User: The target is the twitching motility protein PilT from Hyphomicrobiales, possibly a single domain of it: MNLLLDTHVAIWAISSPEMLSSKIKAILRDPANQTYVSTASIWEISIKFMVGRDKAMPFSGYEAIRHFTNAGSRILDITAEHAAATEKVVTAHADPFDRLLIAQAITEPLALVTRDRNVAAYSPTFITW
The starting minibinder has 63 residues: RELTPDEREQLRAFRASYRSGSLAPFEAYLRRRGRPVELARIFFEMMKYAVAENGALPEELEQ

Predicted structure:
Amino acid sequence: MNLLLDTHVAIWAISSPEMLSSKIKAILRDPANQTYVSTASIWEISIKFMVGRDKAMPFSGYEAIRHFTNAGSRILDITAEHAAATEKVVTAHADPFDRLLIAQAITEPLALVTRDRNVAAYSPTFITW
Amino acid sequence: RELTPDEREQLRAFRASYRSGSLAPFEAYLRRRGRPVELARIFFEMMKYAVAENGALPEELEQ
């Protein structure tokens, strides 16, 4: 199964695995599954690390690339088609990072892994806990 | 903490585009970094959201 990790799940898998359920950890560790992290998530990490007010961001965007690839994730680039596909995502969802991740997951396709049940509701293939 | 040279360049380009209402400064930054310039609008909006979510005000980026 090809999985797209949302930004929080990707960070937690590296720095705070106790935030993931045993079910989610098993899914992420299954060698039959390939995990992806979007460049959108890399940018979210980079910006939040750079602006500095929320010390919860544990590493820079450059460190994030190394951590995710060392853990076996592939980095998913953002295409013009992904950007256009955001039009299909309901505009009431205010977080543009989530909207882009949903658009990427629907377009490729990938199963988006997220703790946000409202995000997971966009597709029956999305995974939440 | 101290910003890297790239981080400073990114914030300067963001601030310039935010203040002017023109994507041109941010597009120039993306071009210098070899990043897809056609995605400049979505990347700019994502940066606006992340800056605001962390409690930073655009005027704080003037310094």
């Amino acid at each position: 199964m090809n999985l797209l990790l949302d930004t929080h799940v990707a960070i937690w898998a590296i720095s705070s695995p106790e935030m993931l359920s045993s079910k989610i950890k098993a899914i992420l560790r299954d060698p039959a599954n390939q995990t992806y992290v979007s460049t959108a998530s890399i940018w979210e990490i980079s910006i939040k690390f750079m602006v500095g007010r929320d010390k919860a961001m544990p590493f820079s965007g450059y460190e994030a690339i190394r951590h995710f690839t060392n853990a076996g994730s592939r980095i998913l680039d953002i295409t013009a088609e992904h950007a256009a596909a955001t039009e299909k995502v309901v505009t009431a969802h205010a977080d543009p990072f989530d909207r882009l991740l949903i658009a990427q997951a629907i377009t490729e396709p990938l199963a988006l892994v997220t703790r946000d049940r409202n995000v997971a509701a966009y597709s029956p293939t999305f995974i939440t806990w | 903490r101290e910003l890297t040279p790239d981080e400073r360049e990114q914030l300067r380009a963001f601030r310039a585009s935010y203040r002017s209402g023109s994507l041109a400064p941010f597009e120039a930054y993306l071009r210098r970094r070899g990043r897809p310039v056609e995605l400049a609008r979505i990347f700019f909006e994502m940066m606006k959201y992340a800056v605001a979510e962390n409690g930073a005000l655009p005027e704080e980026l003037e310094q």
Where does it sit?

Advisor: Its third helix lies across a largely hydrophobic patch that includes the target's Trp43, Ile47, Pro96, Phe97 and Leu100, while its N-terminal end meets the target's Phe49 and Met50. Every structure and outcome here comes from computation, with no affinity measured. Each design is compared with the reference, the best one so far.

User: What does M46L+Y49L do to the binder?

Advisor: It ranks lower, so the starting design remains the reference. There, binder Met46 packs against target Ala40, Pro96, Phe97 and Leu100, and binder Tyr49 against Asp95, Pro96 and Phe97. With the leucines, no reliable complex emerges. They may lack the reach to cover this patch, though neither is tested alone.

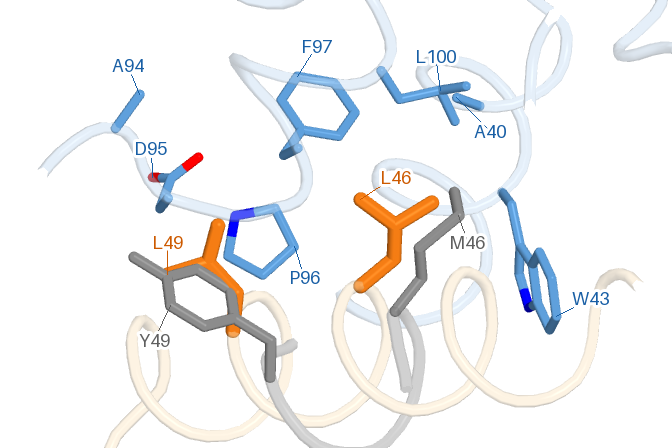
M46L+Y49L near target Pro96, Phe97 and Leu100, with old side chains gray, new ones orange and target residues blue. Throughout, dashed lines are the polar contacts of just the one model drawn; some don't hold up in repeat predictions, and the text doesn't count them.

User: And R1Q+R35F+F43L+E53R?

Advisor: The combination is predicted to be neutral and is not kept. Binder Gln1 hydrogen-bonds to the backbone of target Phe49, while Phe35 makes no lasting contact. Leu43 holds on to target Trp43 but loses Ile78. Replacing Glu53 removes both a salt bridge with target Lys48 and a like-charge approach to Glu44. Gains and losses may cancel.

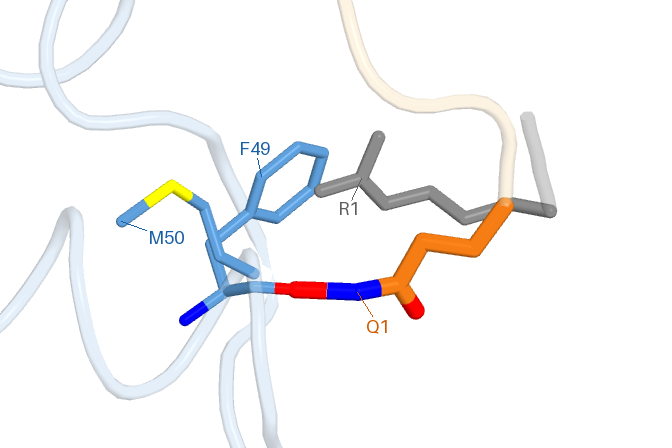
R1Q beside target Phe49 and Met50.

User: How does I42K+A50M fare?

Advisor: It ranks higher and becomes the reference. Binder Lys42 gives up isoleucine's contact with target Leu100, keeps Ala83 and hydrogen-bonds to Thr86. Binder Met50 retains alanine's contacts with target Ile47 and Phe97 and extends to Glu44 and Lys48. Long, flexible side chains seem to suit both places, but the credit cannot be divided.

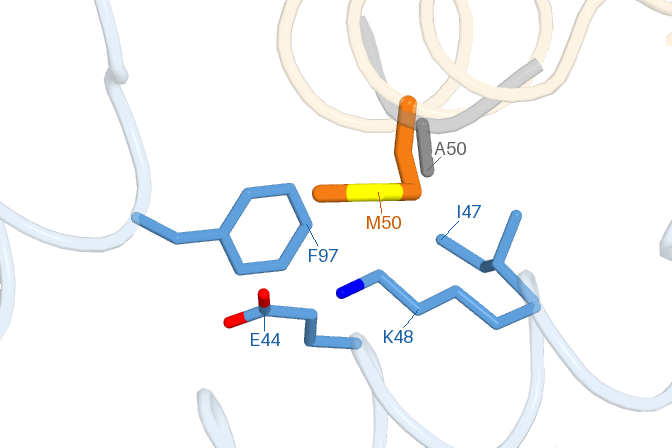
A50M among target Glu44, Ile47, Lys48 and Phe97.

User: What about M47Y?

Advisor: This replacement is predicted to be deleterious. Binder Met47 rests against target Trp43 and Ile47, whereas the tyrosine version cannot be placed with confidence. A rigid ring with a polar tip probably fits this hydrophobic spot less well.

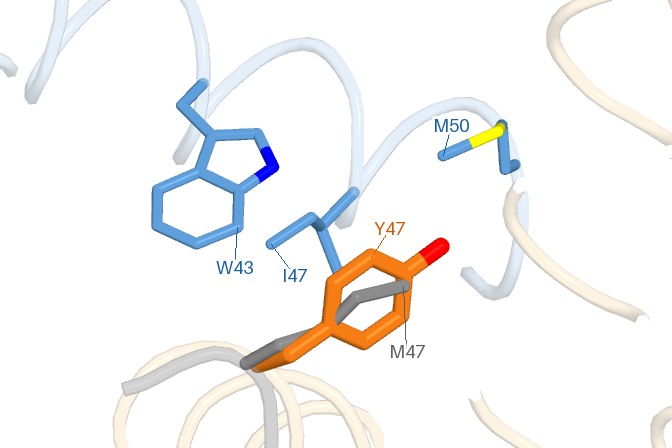
M47Y with target Trp43, Ile47 and Met50.

User: What happens with R1N+E7W+K42N+L57I?

Advisor: The design is much less likely to bind, by the model, and has no dependable pose. In the reference, binder Arg1 contacts target Phe49, Glu7 contacts Met50 and Tyr62, and Lys42 bonds to Thr86; Leu57 has no steady partner. Asparagine may be too short or tryptophan too bulky, but the causes are inseparable.

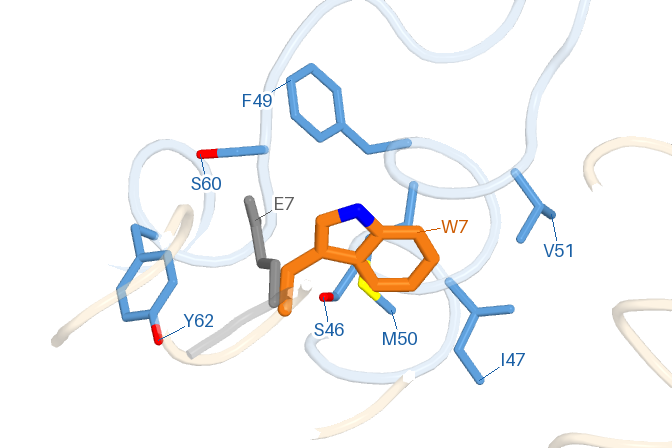
E7W, laid onto the earlier design's pose, near target Phe49, Met50 and Tyr62.

User: And F26M?

Advisor: It ranks far lower. Binder Phe26, in the second helix, only grazes target Trp43, yet methionine leaves the complex uncertain. So faint a contact does not explain this; perhaps the ring supports the binder's own fold.

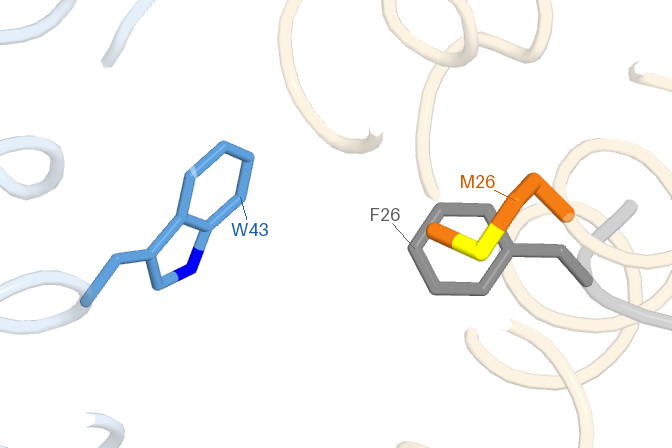
F26M beside target Trp43.

User: What does L11H do?

Advisor: The result is expected to be a much weaker binder. Leu11, in the binder's first helix, lies against target Met50, and with histidine the model finds no convincing arrangement. A polar ring is probably a poor substitute in this hydrophobic contact.

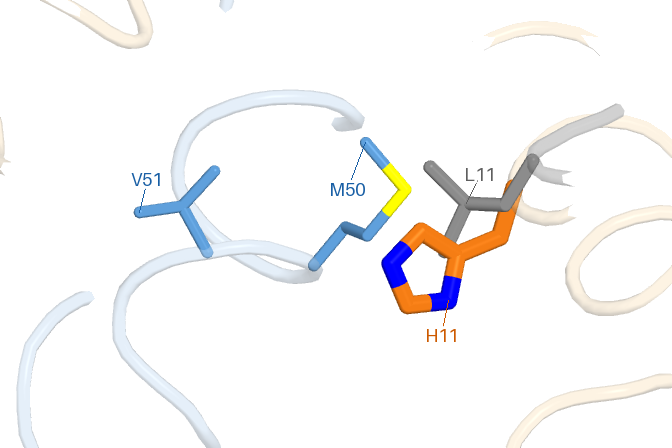
L11H near target Met50 and Val51.

User: How about D6E+L39T+K42S+N54F?

Advisor: Together they are predicted to be strongly deleterious, with no trustworthy pose. In the reference, binder Asp6 and Lys42 hydrogen-bond to target Tyr62 and Thr86 respectively, Leu39 touches Ala83, and Asn54 touches target Val51. Serine may fall short of Thr86, but any of these replacements could be responsible.

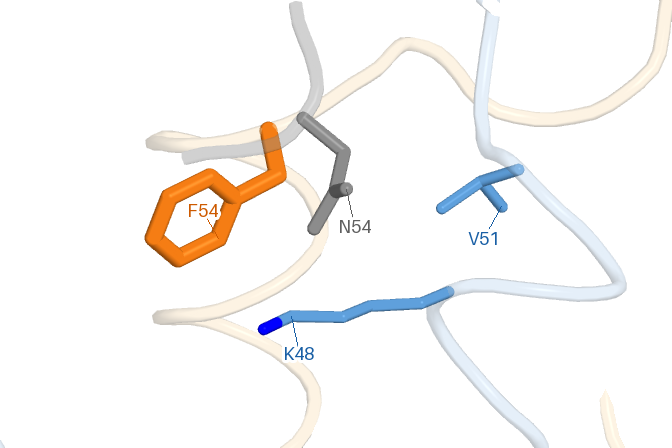
N54F by target Lys48 and Val51.

User: And M46F?

Advisor: It ranks far below the reference. Binder Met46 nestles among target Trp43, Pro96, Phe97 and Leu100, and phenylalanine yields no well-defined complex. Considering the earlier leucine design too, this pocket seems to need a flexible, unbranched chain, with hydrophobicity alone insufficient.

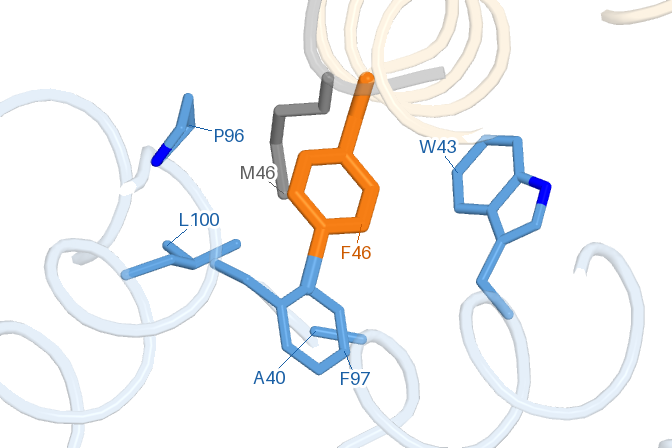
M46F among target Trp43, Pro96, Phe97 and Leu100.

User: What comes of N54Q?

Advisor: This design is more likely to bind, by the model, and is the new reference. Binder Asn54 touches only target Val51; glutamine also reaches Lys48 and Gly52. The extra methylene plausibly lets it cover more of the helix end while staying polar. Binder Tyr49 also regains contact with target Phe97, and Leu61 meets target Val51.

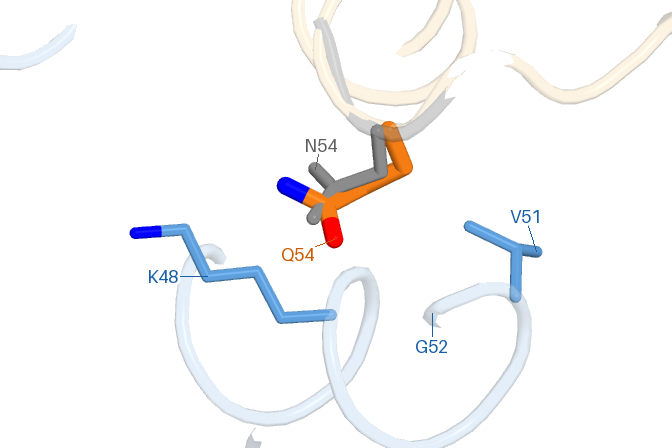
N54Q with target Lys48, Val51 and Gly52.

User: What about V51I on the binder?

Advisor: Its rank is about the same, so the reference stands. The valine brushes target Ile47 and Val51, and isoleucine packs more fully on the latter. Meanwhile binder Glu7 loses target Tyr62 and Tyr49 loses Phe97, which may offset that gain.

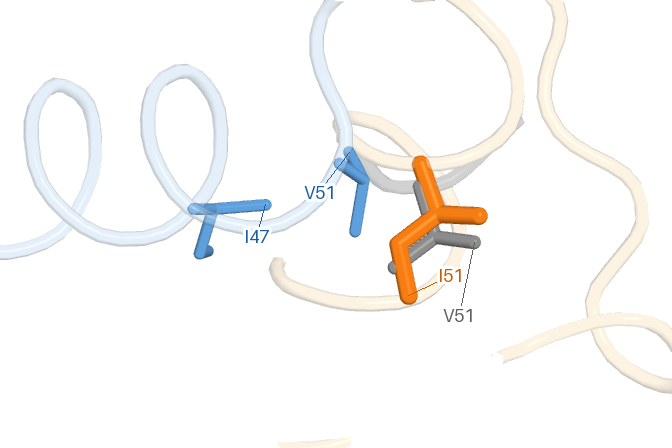
Binder V51I facing target Ile47 and Val51.

User: And R1Y+D6V?

Advisor: The pair is expected to give a weaker binder. Binder Tyr1 still lies on target Phe49 but lacks the backbone hydrogen bond Arg1 makes in the reference, and Val6 cannot replace Asp6's hydrogen bond to target Tyr62. Binder Glu53 also nears the like charge of target Asp95. The lost polar contacts are a plausible cause.

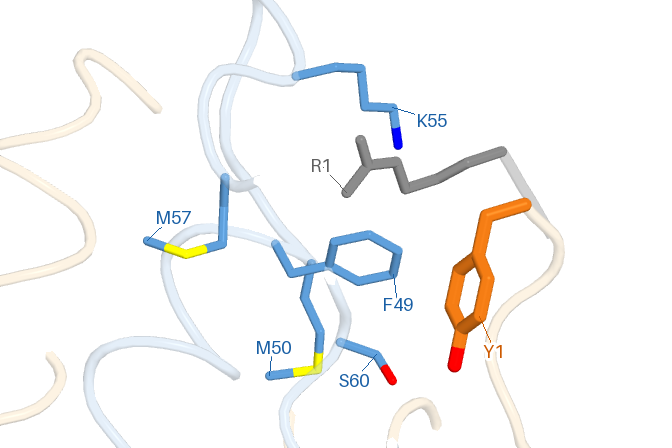
R1Y near target Phe49, Met50 and Ser60.

User: How does R1Y+L11T compare?

Advisor: It ranks much lower, and its placement is unresolved. The replacements affect binder Arg1's contact with target Phe49 and Leu11's with target Met50. Since the previous design keeps a pose with Tyr1, suspicion falls on threonine, which, like histidine, is more polar than leucine.

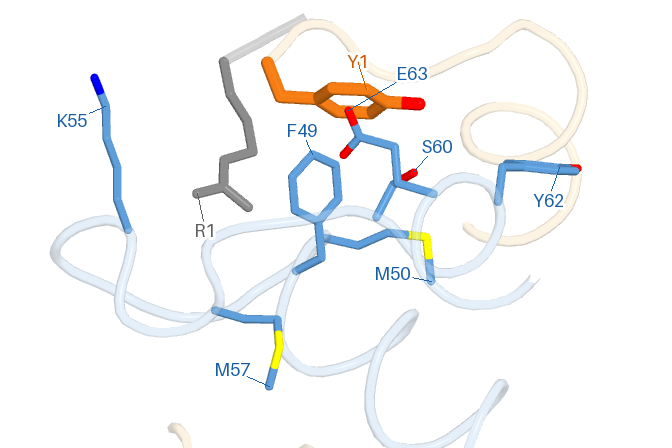
R1Y, laid onto the earlier design's pose, near target Phe49, Met50 and Tyr62.

User: What does L39A+M50F do?

Advisor: It is far less likely to bind, by the model, which gives no credible complex. Alanine shortens the binder side chain touching target Ala83, and phenylalanine puts a stiff ring where binder Met50 fits among target Glu44, Ile47, Lys48 and Phe97. Lost packing or crowding could be to blame.

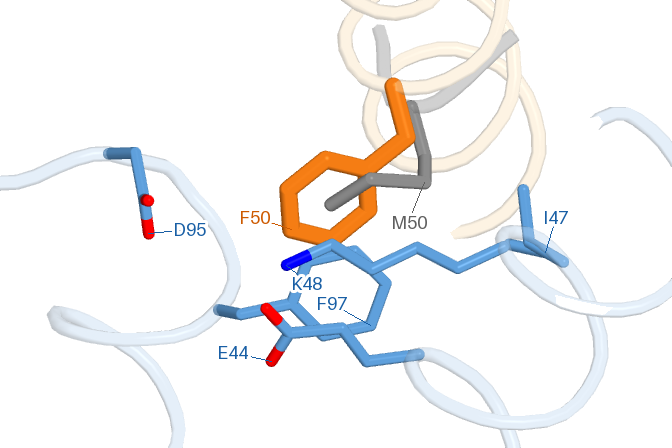
M50F among target Glu44, Ile47, Lys48 and Phe97.

User: And Y49Q+M50A?

Advisor: This pair is predicted to be highly deleterious, leaving the binding mode unclear. Glutamine removes the binder ring covering target Asp95, Pro96 and Phe97, while alanine gives up methionine's reach toward Glu44 and Lys48. The starting design holds a pose with Ala50, so losing Tyr49 probably contributes.

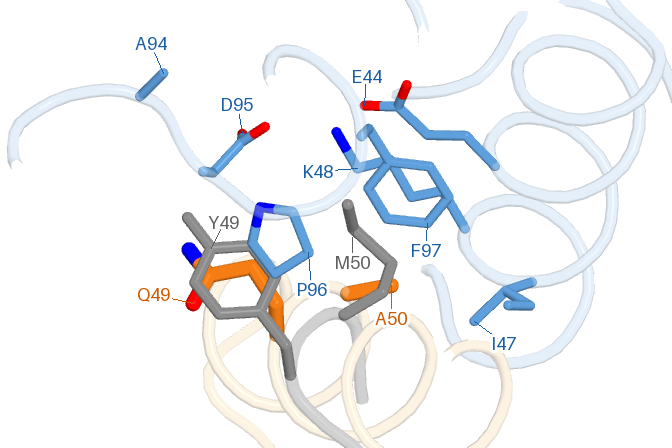
Y49Q+M50A near target Ile47, Lys48, Pro96 and Phe97.

User: What about R35V+F44Y+V51I+L57K?

Advisor: It is expected to be a stronger binder and takes over as the reference. Binder positions 35, 44 and 57 have no steady target contact before or after, and Ile51 only skims target Ile47 and Val51. Binder Leu39 and Tyr49 even lose packing on target Ala83 and Phe97 respectively. Contacts do not explain the gain. V51I alone is neutral, so the other replacements may help through the binder's own structure.

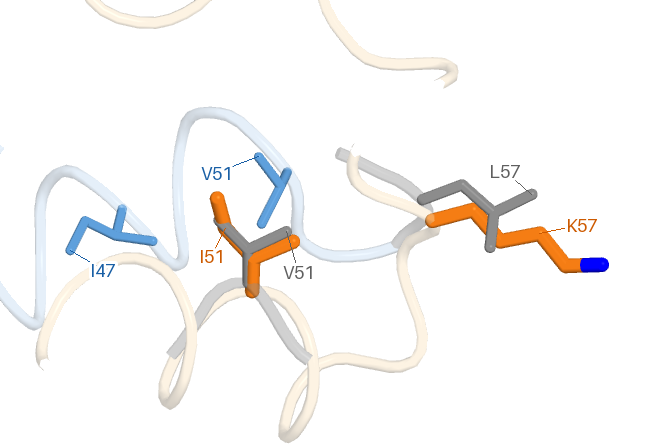
Binder V51I and L57K, shown with target Ile47 and Val51.

User: How does K42Y fare?

Advisor: It ranks far lower. Binder Lys42 touches target Ala83 and hydrogen-bonds to Thr86; tyrosine instead packs against Thr86, Pro96 and Leu100 and bonds to the Pro96 backbone. These added contacts do not account for the drop. Losing the Thr86 bond or the positive charge may matter more.

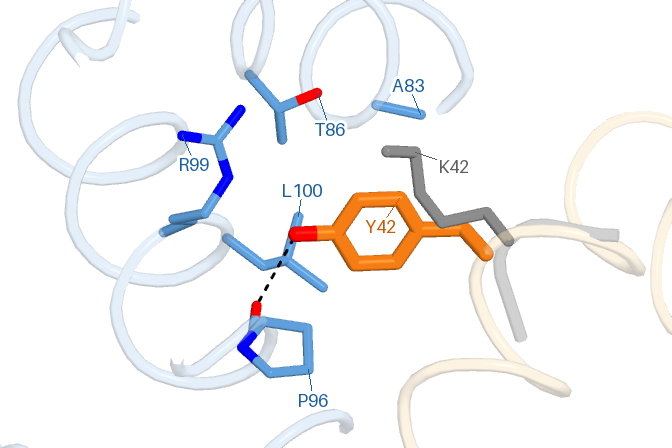
K42Y among target Ala83, Thr86, Pro96 and Leu100.

User: And L39M+E60D?

Advisor: The pair is predicted to be neutral, and the reference is unchanged. Binder Leu39 only lightly touches target Ala80 and Ala83, while methionine packs on Thr79 and Ala80, apparently to no advantage. Binder position 60 has no steady target contact with either acid.

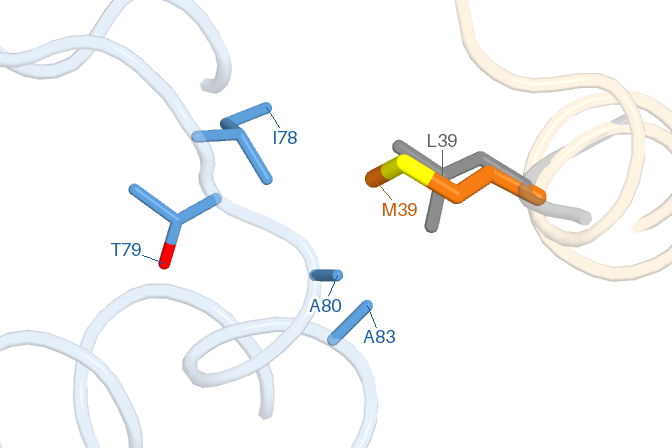
L39M near target Thr79, Ala80 and Ala83.

User: Which design is best overall?

Advisor: The one carrying I42K+A50M, N54Q and R35V+F44Y+V51I+L57K: RELTPDEREQLRAFRASYRSGSLAPFEAYLRRRGVPVELARKFYEMMKYMIAEQGAKPEELEQ
It ranks far higher than the starting design, and its interface is predicted with confidence.

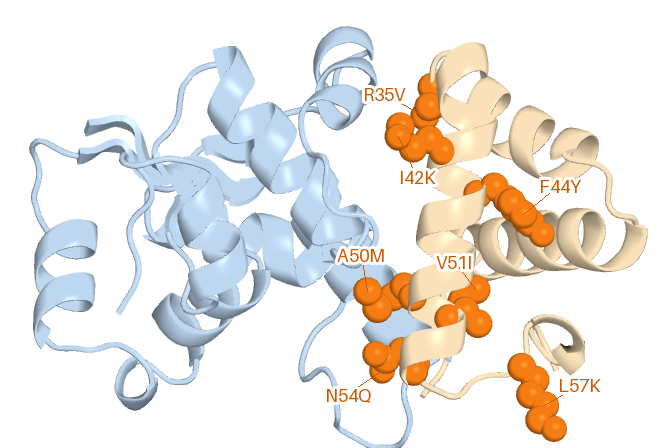
The final complex, with the target pale blue, the binder pale orange and side chains that differ from the start as orange spheres.

User: What does this target want from a binder?

Advisor: The predictions favor a helix laying flexible hydrophobic side chains across the target's Trp43, Ile47, Pro96, Phe97 and Leu100. Methionine suits binder positions 46 and 47 and, on evidence from paired replacements, 50. Beside them, the best design has Phe43 on target Trp43 and Ile78, and Tyr49 on Asp95 and Pro96.

At the edges, the model favors long polar side chains: binder Lys42 bonding to target Thr86, and Gln54 against target Lys48 and Val51. It also favors hydrophobic Leu11 against target Met50, keeping Phe26 despite its slight target contact, and, more tentatively, Arg1 and Asp6 at the binder's N-terminal end.

The predictions argue against aromatic rings at binder positions 42, 46, 47 and possibly 50, polar residues at 11, and probably the loss of the ring at 49. Extra contacts alone do not ensure better predicted binding.